Editing a nanobody against ribosome-binding factor A

The target is ribosome-binding factor A from Bacteroidota: MYTKRQNKVSRMLQKEMALIFQSSGLSIRKEIMITVSLVRVSPDLSIAKVYLSIFAVGLEPLSSAAMEIKETALKEVNRHTIELRKKLAARVRNQLKAVPQIKFFLDDSIDYDENIENLINLK

The starting nanobody, numbered sequentially rather than by an antibody scheme: EVQLLESGGGEVQPGGSLRLSCAASGFTLGYYMMSWYRQAPGKQREWVSTIAIGGNTVYAESVKGRFTISRDNAKNTLYLQMSSLRAEDTAVYYCAKVRRSPGGPPGPYVSWGQGTLVTVKP

The predicted pose of the binder on its target:
């Protein structure tokens, strides 16, 4: 069960991370789309899990080819975690005393039961 | 139990439009990757379009620019808006709930609807 503060911070970080991805040129190939599906912060607000939707344009999403492209793209995003966190910090420094650590995940591999509970709580 | 019920198929002239619906029950549609597939007589079932949990969409090249996948989470319904229809779009269209195997490498798990027939007349 997420608190009202966790939900507020999660929605704010989701919006700001989406803007960062849009502006940053982190498209690894021109046929790849990366968007932020949702952000979930820990109860103490120290960690933010950023779930990414990664699509190879024109490919069936869970085909072997698409999954290879998605896994490669996720690795590239993780190589930029420090840079992305710095950009996030600059955008939210007036709303948060401390910016959470960031971890990136694919949105299609999330724990099924955890995902359902979190979506219900995010209304 | 999981059920997917497609509707909206029918006959249409070339260049026409149809909107397919897929009513989902037994699960919350917005928590899953949802897809449309189609199967023409004598052909293998082929992927048409997918909408991700976060709302991002992707299309097979053969339908890009002509078809739009969408959903209405309040109605628990998936849609496929088809326009500029061609004879090659004639097929039974299937709604599919698609997910990756939890914790394992085997391929995607797909729950299928019963299908709705789209016929594009010459």
């Amino acid at each position: 069960m997420y608190t009202k503060r966790q939900n507020k911070v999660s929605r704010m970080l989701q919006k700001e991370m989406a803007l960062i991805f849009q502006s940053s040129g982190l498209s690894i190939r021109k046929e790849i789309m990366i968007t932020v599906s949702l952000v979930r912060v820990s109860p103490d607000l120290s960690i933010a899990k950023v779930y990414l939707s990664i699509f190879a344009v024109g490919l069936e999403p869970l085909s072997s080819a698409a999954m290879e492209i998605k896994e490669t793209a996720l690795k590239e995003v993780n190589r930029h975690t420090i840079e992305l966190r710095k950009k996030l910090a600059a955008r939210v420094r007036n709303q948060l005393k401390a910016v959470p650590q960031i971890k990136f995940f694919l949105d299609d591999s999330i724990d099924y039961d955890e995902n359902i509970e979190n979506l219900i709580n995010l209304k | 139990e999981v059920q997917l019920l497609e509707s909206g198929g029918g006959e249409v002239q070339p260049g026409g439009s149809l909107r397919l619906s897929c009513a989902a029950s037994g699960f919350t549609l917005g928590y899953y990757m949802m897809s449309w597939y189609r199967q023409a007589p004598g052909k293998q079932r082929e992927w048409v379009s997918t909408i991700a949990i976060g709302g991002n969409t992707v299309y097979a090249e053969s339908v890009k620019g002509r078809f739009t996948i969408s959903r209405d989470n309040a109605k628990n319904t998936l849609y496929l808006q088809m326009s500029s229809l061609r004879a090659e779009d004639t097929a039974v269209y299937y709604c599919a709930k698609v997910r990756r195997s939890p914790g394992g490498p085997p391929g995607p798990y797909v729950s299928w609807g019963q299908g709705t027939l789209v016929t594009v007349k010459p």

Every structure and binding effect described here is a computed prediction, not a measurement.

Would you expect Y to H at position 31 to loosen the binder's hold? Each step is compared with the template, the best design so far, which is initially the starting nanobody. Its Y31, in the CDR1 loop, rests against target I116. Yes, the predicted hold loosens, and the edit is dropped. The variant has no reliably modelled pose, but histidine may cover the nonpolar isoleucine less well in this setting.

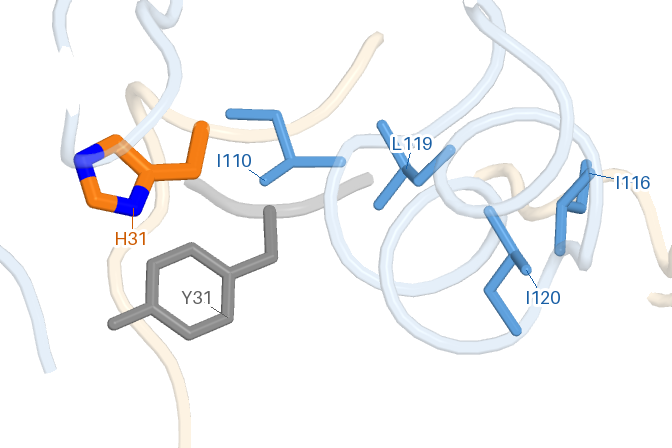
Y to H at position 31 near target I116 and L119, with the old side chain gray, the new one orange and target residues blue. Only one of the repeated predictions is pictured each time, with dashes for its possible hydrogen bonds; the text counts only contacts that most of the models share.

True or false: Y to S at position 31, together with G to L at position 54, would cost some binding. Y31 lies against target I116, while G54 in CDR2 only grazes target S37 and D107. True, much of the predicted binding is lost, and neither edit is kept. No dependable pose emerges. Serine gives up an aromatic surface and leucine may crowd the loop, but their effects cannot be separated.

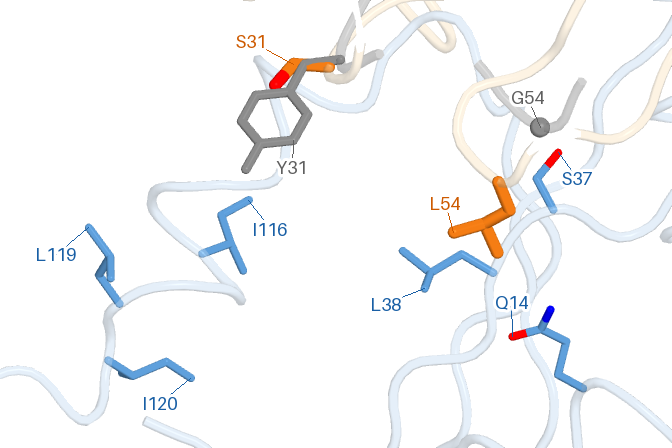
Y to S at position 31 and G to L at position 54, with target S37, L38 and I116.

Does Y to L at position 31, with M to F at position 33, bring about stronger binding? Y31 touches target I116, and the binder's M33 meets target P61 and L62. No, predicted binding weakens greatly, so the template stands. The new contacts are uncertain. A rigid ring may fit poorly where flexible methionine sat, though either edit could be responsible.

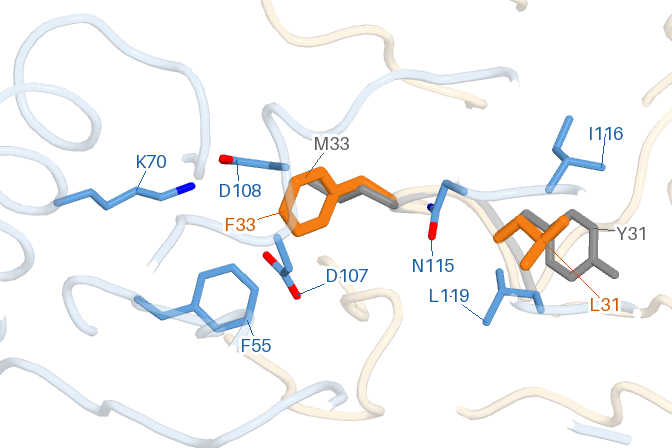
Y to L at position 31 and M to F at position 33, laid onto the template's pose near target F55 and I116.

Does P to Y at position 108 compromise recognition of the target? This CDR3 proline sits against target L62. No, predicted recognition is essentially unaffected, and the template keeps proline. The tyrosine touches target L62, M67 and D108 and hydrogen bonds to D108. Elsewhere, binder N56 reaches target M33 and binder R100 reaches target Y112. The added contacts do not translate into a clear gain.

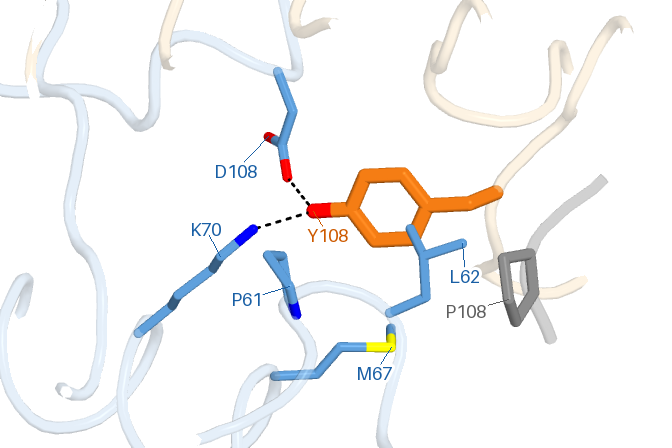
P to Y at position 108, with target L62, M67 and D108.

Is there any binding benefit from combining Y to H at position 31 with P to Y at position 108? The old residues touch target I116 and L62, respectively. Yes, there is a predicted benefit, and this variant becomes the template. The binder shifts, placing H31 against target Y112, while Y108 again meets target L62 and M67 and hydrogen bonds to D108. Binder R100 gains a salt bridge to target D108, and binder V58 leaves target P61. Neither edit helps alone, so the pair probably works by favoring this altered pose.

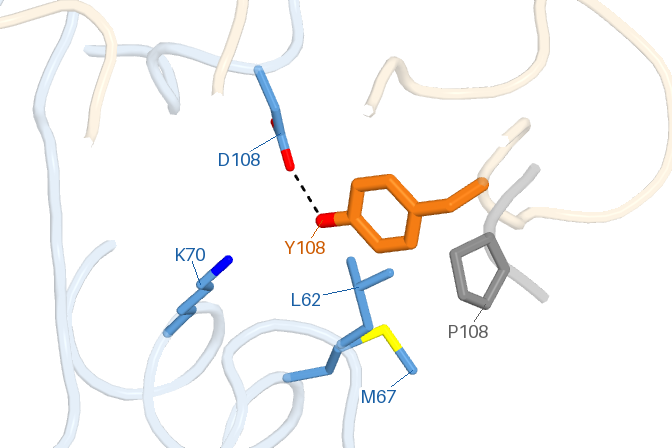
P to Y at position 108 in the paired variant, beside target L62, M67 and D108.

Would you expect N to I at position 56 to loosen the hold? In CDR2, N56 contacts target M33, T35 and F55 and hydrogen bonds to T35. No, the modelled hold is about the same, and asparagine stays. Isoleucine touches the same strand residues without the hydrogen bond. Nonpolar contact from a similarly sized side chain may make up the difference.

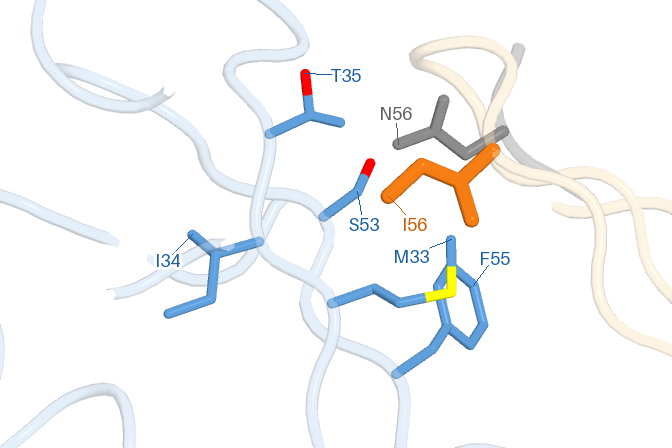
N to I at position 56, with target M33, T35 and F55.

True or false: G to T at position 107 would cost some binding. This CDR3 glycine has no lasting contact with the target. False; the binder gains predicted binding, and T107 joins the template. Threonine makes no consistent contact either, and the backbone of binder G54 loses a hydrogen bond to target S37, so the contacts do not explain the gain. One possibility is that threonine stiffens the loop beside Y108.

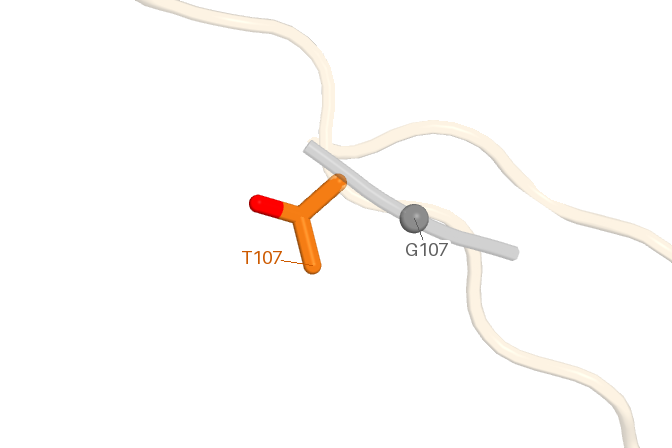
G to T at position 107, with no target residue close enough to draw.

Does V to F at position 58, with Y to F at position 108, give stronger binding than the template's? V58 in CDR2 touches target F55, and Y108 lies against target L62, M67 and D108, hydrogen bonding to the last. No, computed binding is far weaker, and both edits are discarded. The variant cannot be placed with confidence. Added bulk at 58, the missing hydroxyl at 108, or both could account for the loss.

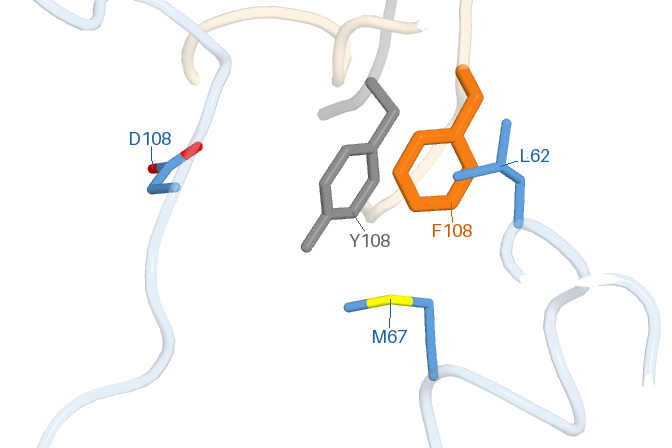
Y to F at position 108, with target L62, M67 and D108.

Does A to G at position 52 compromise recognition? This CDR2 alanine rests on target F55. No, predicted recognition improves, and G52 is carried forward. Glycine only brushes F55, while binder N56 switches its hydrogen bond from target T35 to S53. Removing the methyl group may let the loop settle more comfortably against the target's strands.

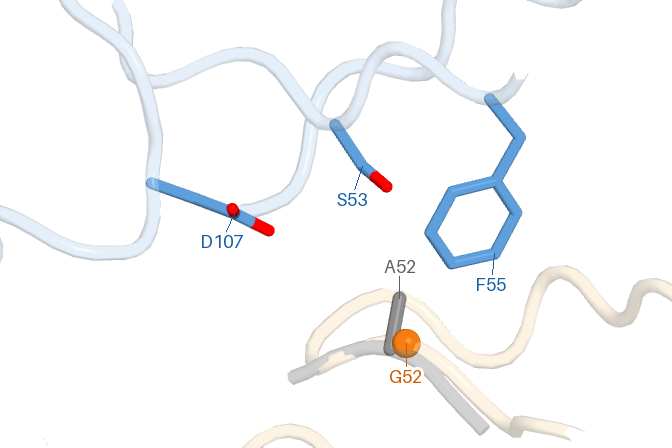
A to G at position 52, with target S53, F55 and D107.

Is there any benefit from Y to P at position 108, which restores the starting residue? The tyrosine contacts target L62 and M67 and hydrogen bonds to D108. None; the edit is a predicted liability, so Y108 stays. Proline reaches only L62, and the pose shifts, with binder R99 and R100 forming salt bridges to target D111 and E71, respectively. These apparently cannot replace the ring and hydroxyl, which matter in this template although they made little difference in the starting design.

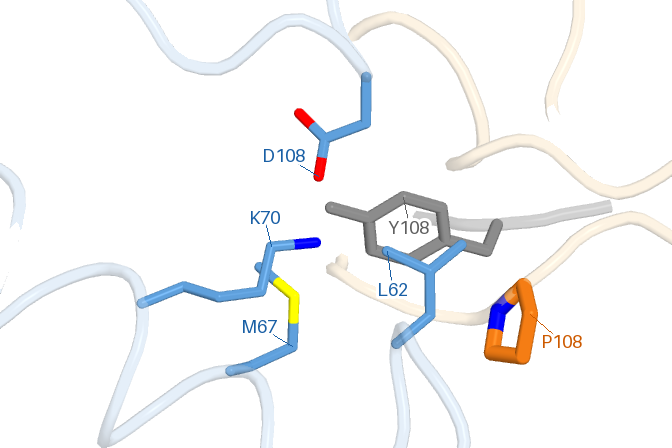
Y to P at position 108, with target L62, M67 and D108.

Would you expect T to P at position 50 to loosen the hold? T50, at the start of CDR2, sits against target P61. Yes, the predicted hold loosens sharply, and threonine is retained. Proline touches target F55 as well as P61, but binder M33 and V58 both lose contact with P61. Proline restricts the backbone and lacks an amide hydrogen, so it may distort the strand that helps position these neighbors.

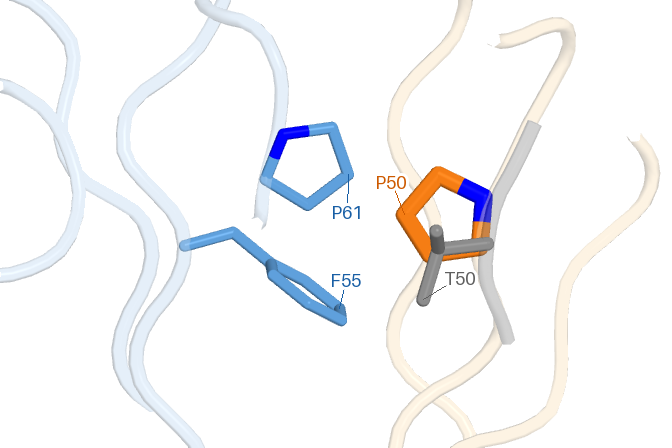
T to P at position 50, with target F55 and P61.

True or false: R to T at position 100 would cost some binding. This CDR3 arginine lies against target D108 and forms a salt bridge with it. True, predicted binding falls, and R100 remains. Threonine still touches D108 and hydrogen bonds to its backbone, but a short, neutral side chain is probably a poor substitute for a positive charge beside this aspartate.

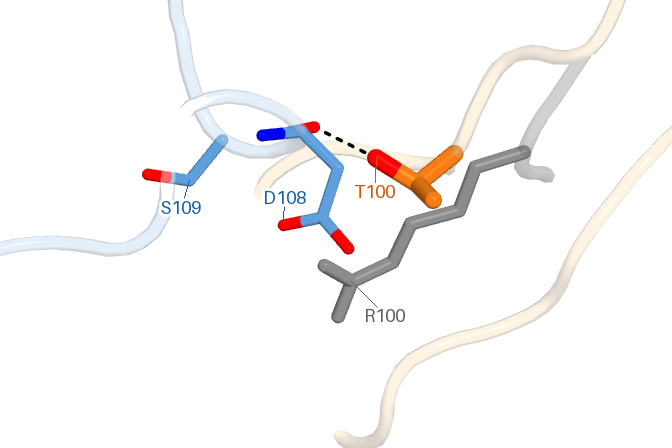
R to T at position 100, with target D108 and S109.

Does N to F at position 56 bring about stronger binding? N56 now touches target T35 and F55 and hydrogen bonds to S53. No, modelled binding weakens, and the template is unchanged. Phenylalanine meets target M33 and F55 but gives up T35 and the hydrogen bond, while binder V58 loses target V57. Since nonpolar isoleucine was tolerated in an earlier template, the ring's bulk may matter more than the lost polarity.

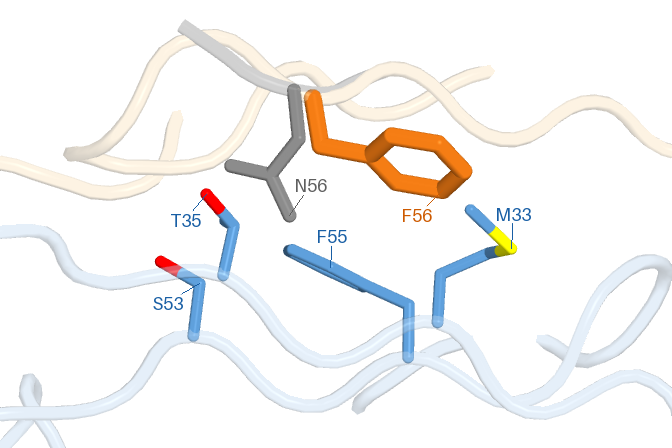
N to F at position 56, with target M33, T35, S53 and F55.

Does V to E at position 58 compromise recognition? In this template, the valine nestles against target F55, V57 and P61. Yes, predicted recognition is severely compromised, and valine stays. Glutamate keeps F55 and V57 and hydrogen bonds to the backbone of target G58, but loses P61. That bond probably cannot repay the cost of drawing a charge out of water onto a nonpolar patch.

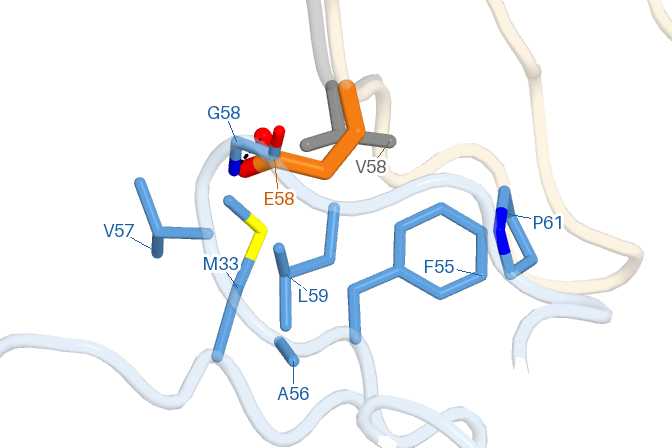
V to E at position 58, with target F55, V57, G58 and P61.

Is there any benefit from Y to N at position 59? This CDR2 tyrosine only skims target G58. Neither benefit nor harm is predicted, and the template keeps Y59. Asparagine makes the same glancing contact, which suggests that the ring contributes little to the interface.

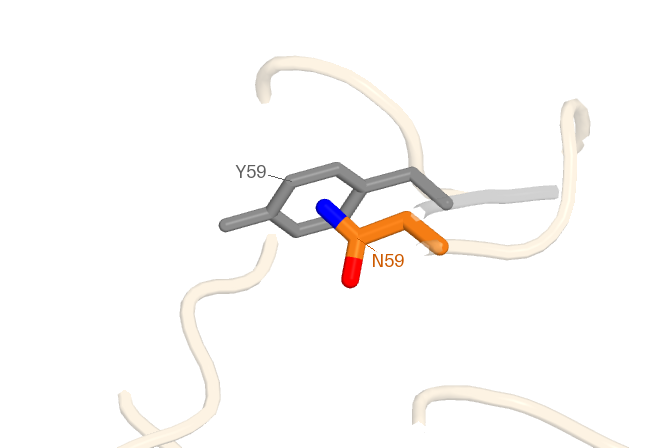
Y to N at position 59, with no target residue near enough to show.

Would you expect T to V at position 57 to loosen the hold? T57 in CDR2 is only just in reach of target M33 and F55. No, the computed hold is much the same, and the edit is not adopted. Valine has a similar shape and brushes the same residues, so the hydroxyl seems unimportant here.

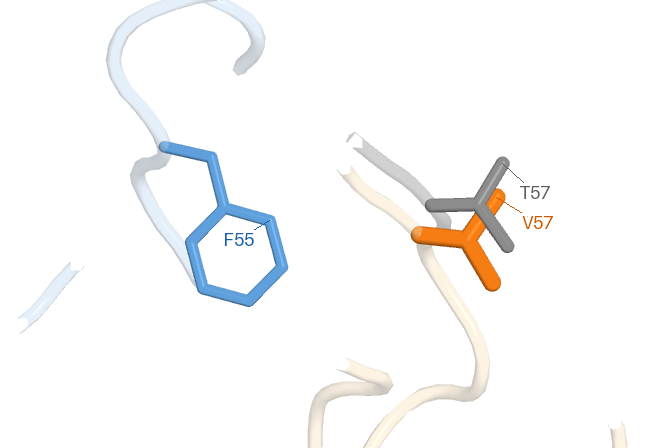
T to V at position 57, beside target F55.

True or false: N to R at position 56 would cost some binding. The asparagine lies against target T35 and F55, with its hydrogen bond to S53. True, the predicted loss is large, and N56 stays. There is no trustworthy pose from which to read contacts. A long, charged side chain may not fit here, in keeping with isoleucine being tolerated and phenylalanine faring worse.

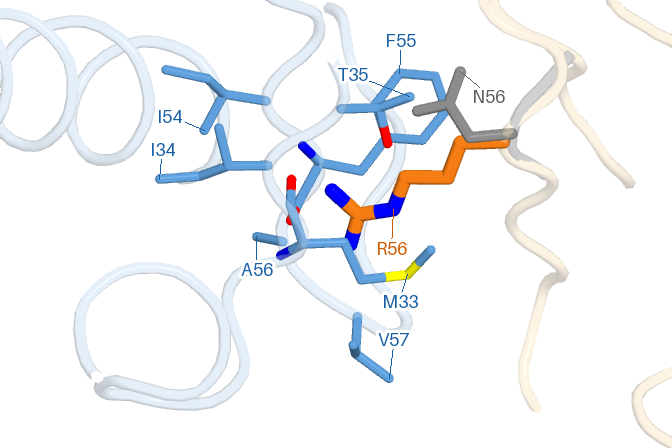
N to R at position 56, laid onto the template's pose near target M33, T35 and F55.

The best design overall carries Y to H at position 31, A to G at position 52, G to T at position 107 and P to Y at position 108. Its interface is modelled with confidence, and its predicted binding is far better than that of the starting nanobody.

Its sequence is: EVQLLESGGGEVQPGGSLRLSCAASGFTLGHYMMSWYRQAPGKQREWVSTIGIGGNTVYAESVKGRFTISRDNAKNTLYLQMSSLRAEDTAVYYCAKVRRSPGGPPTYYVSWGQGTLVTVKP

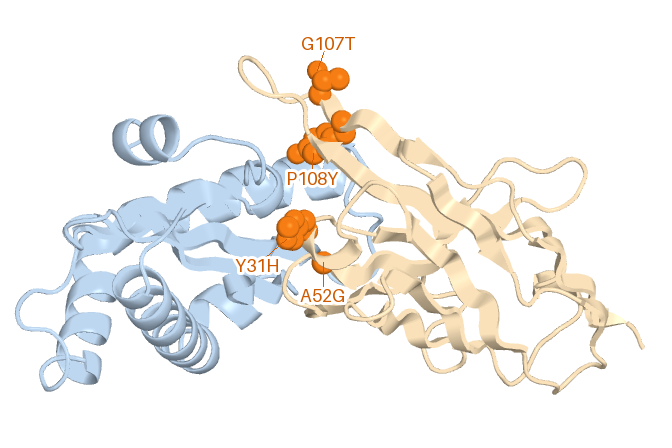
The whole final complex, with the target pale blue, the binder pale orange and side chains that differ from the start as orange spheres.

Against this target, the predictions favor a largely nonpolar binder surface over target F55 and the loop from V57 to L62. Binder M33, T50, V58 and V98 supply it, along with framework W47, while framework Y37 hydrogen bonds to target E60. Of these, Y37, W47 and V98 are never edited, so their importance is inferred from contacts alone.

Around target D108, the predictions favor a positive side chain at binder position 100 and a tyrosine at 108 that also covers target L62 and M67. That tyrosine is best paired with H31, which rests on target Y112. They also favor glycine at 52, threonine at 107 despite its lack of steady contact, and a modestly sized residue such as asparagine at 56. Binder positions 57 and 59 tolerate the edits tried.

The predictions argue against proline at 50, bulky side chains at 56, negative charge at 58, and giving up R100 or Y108. They also favor judging edits in combination, since one that hurts alone can help alongside another.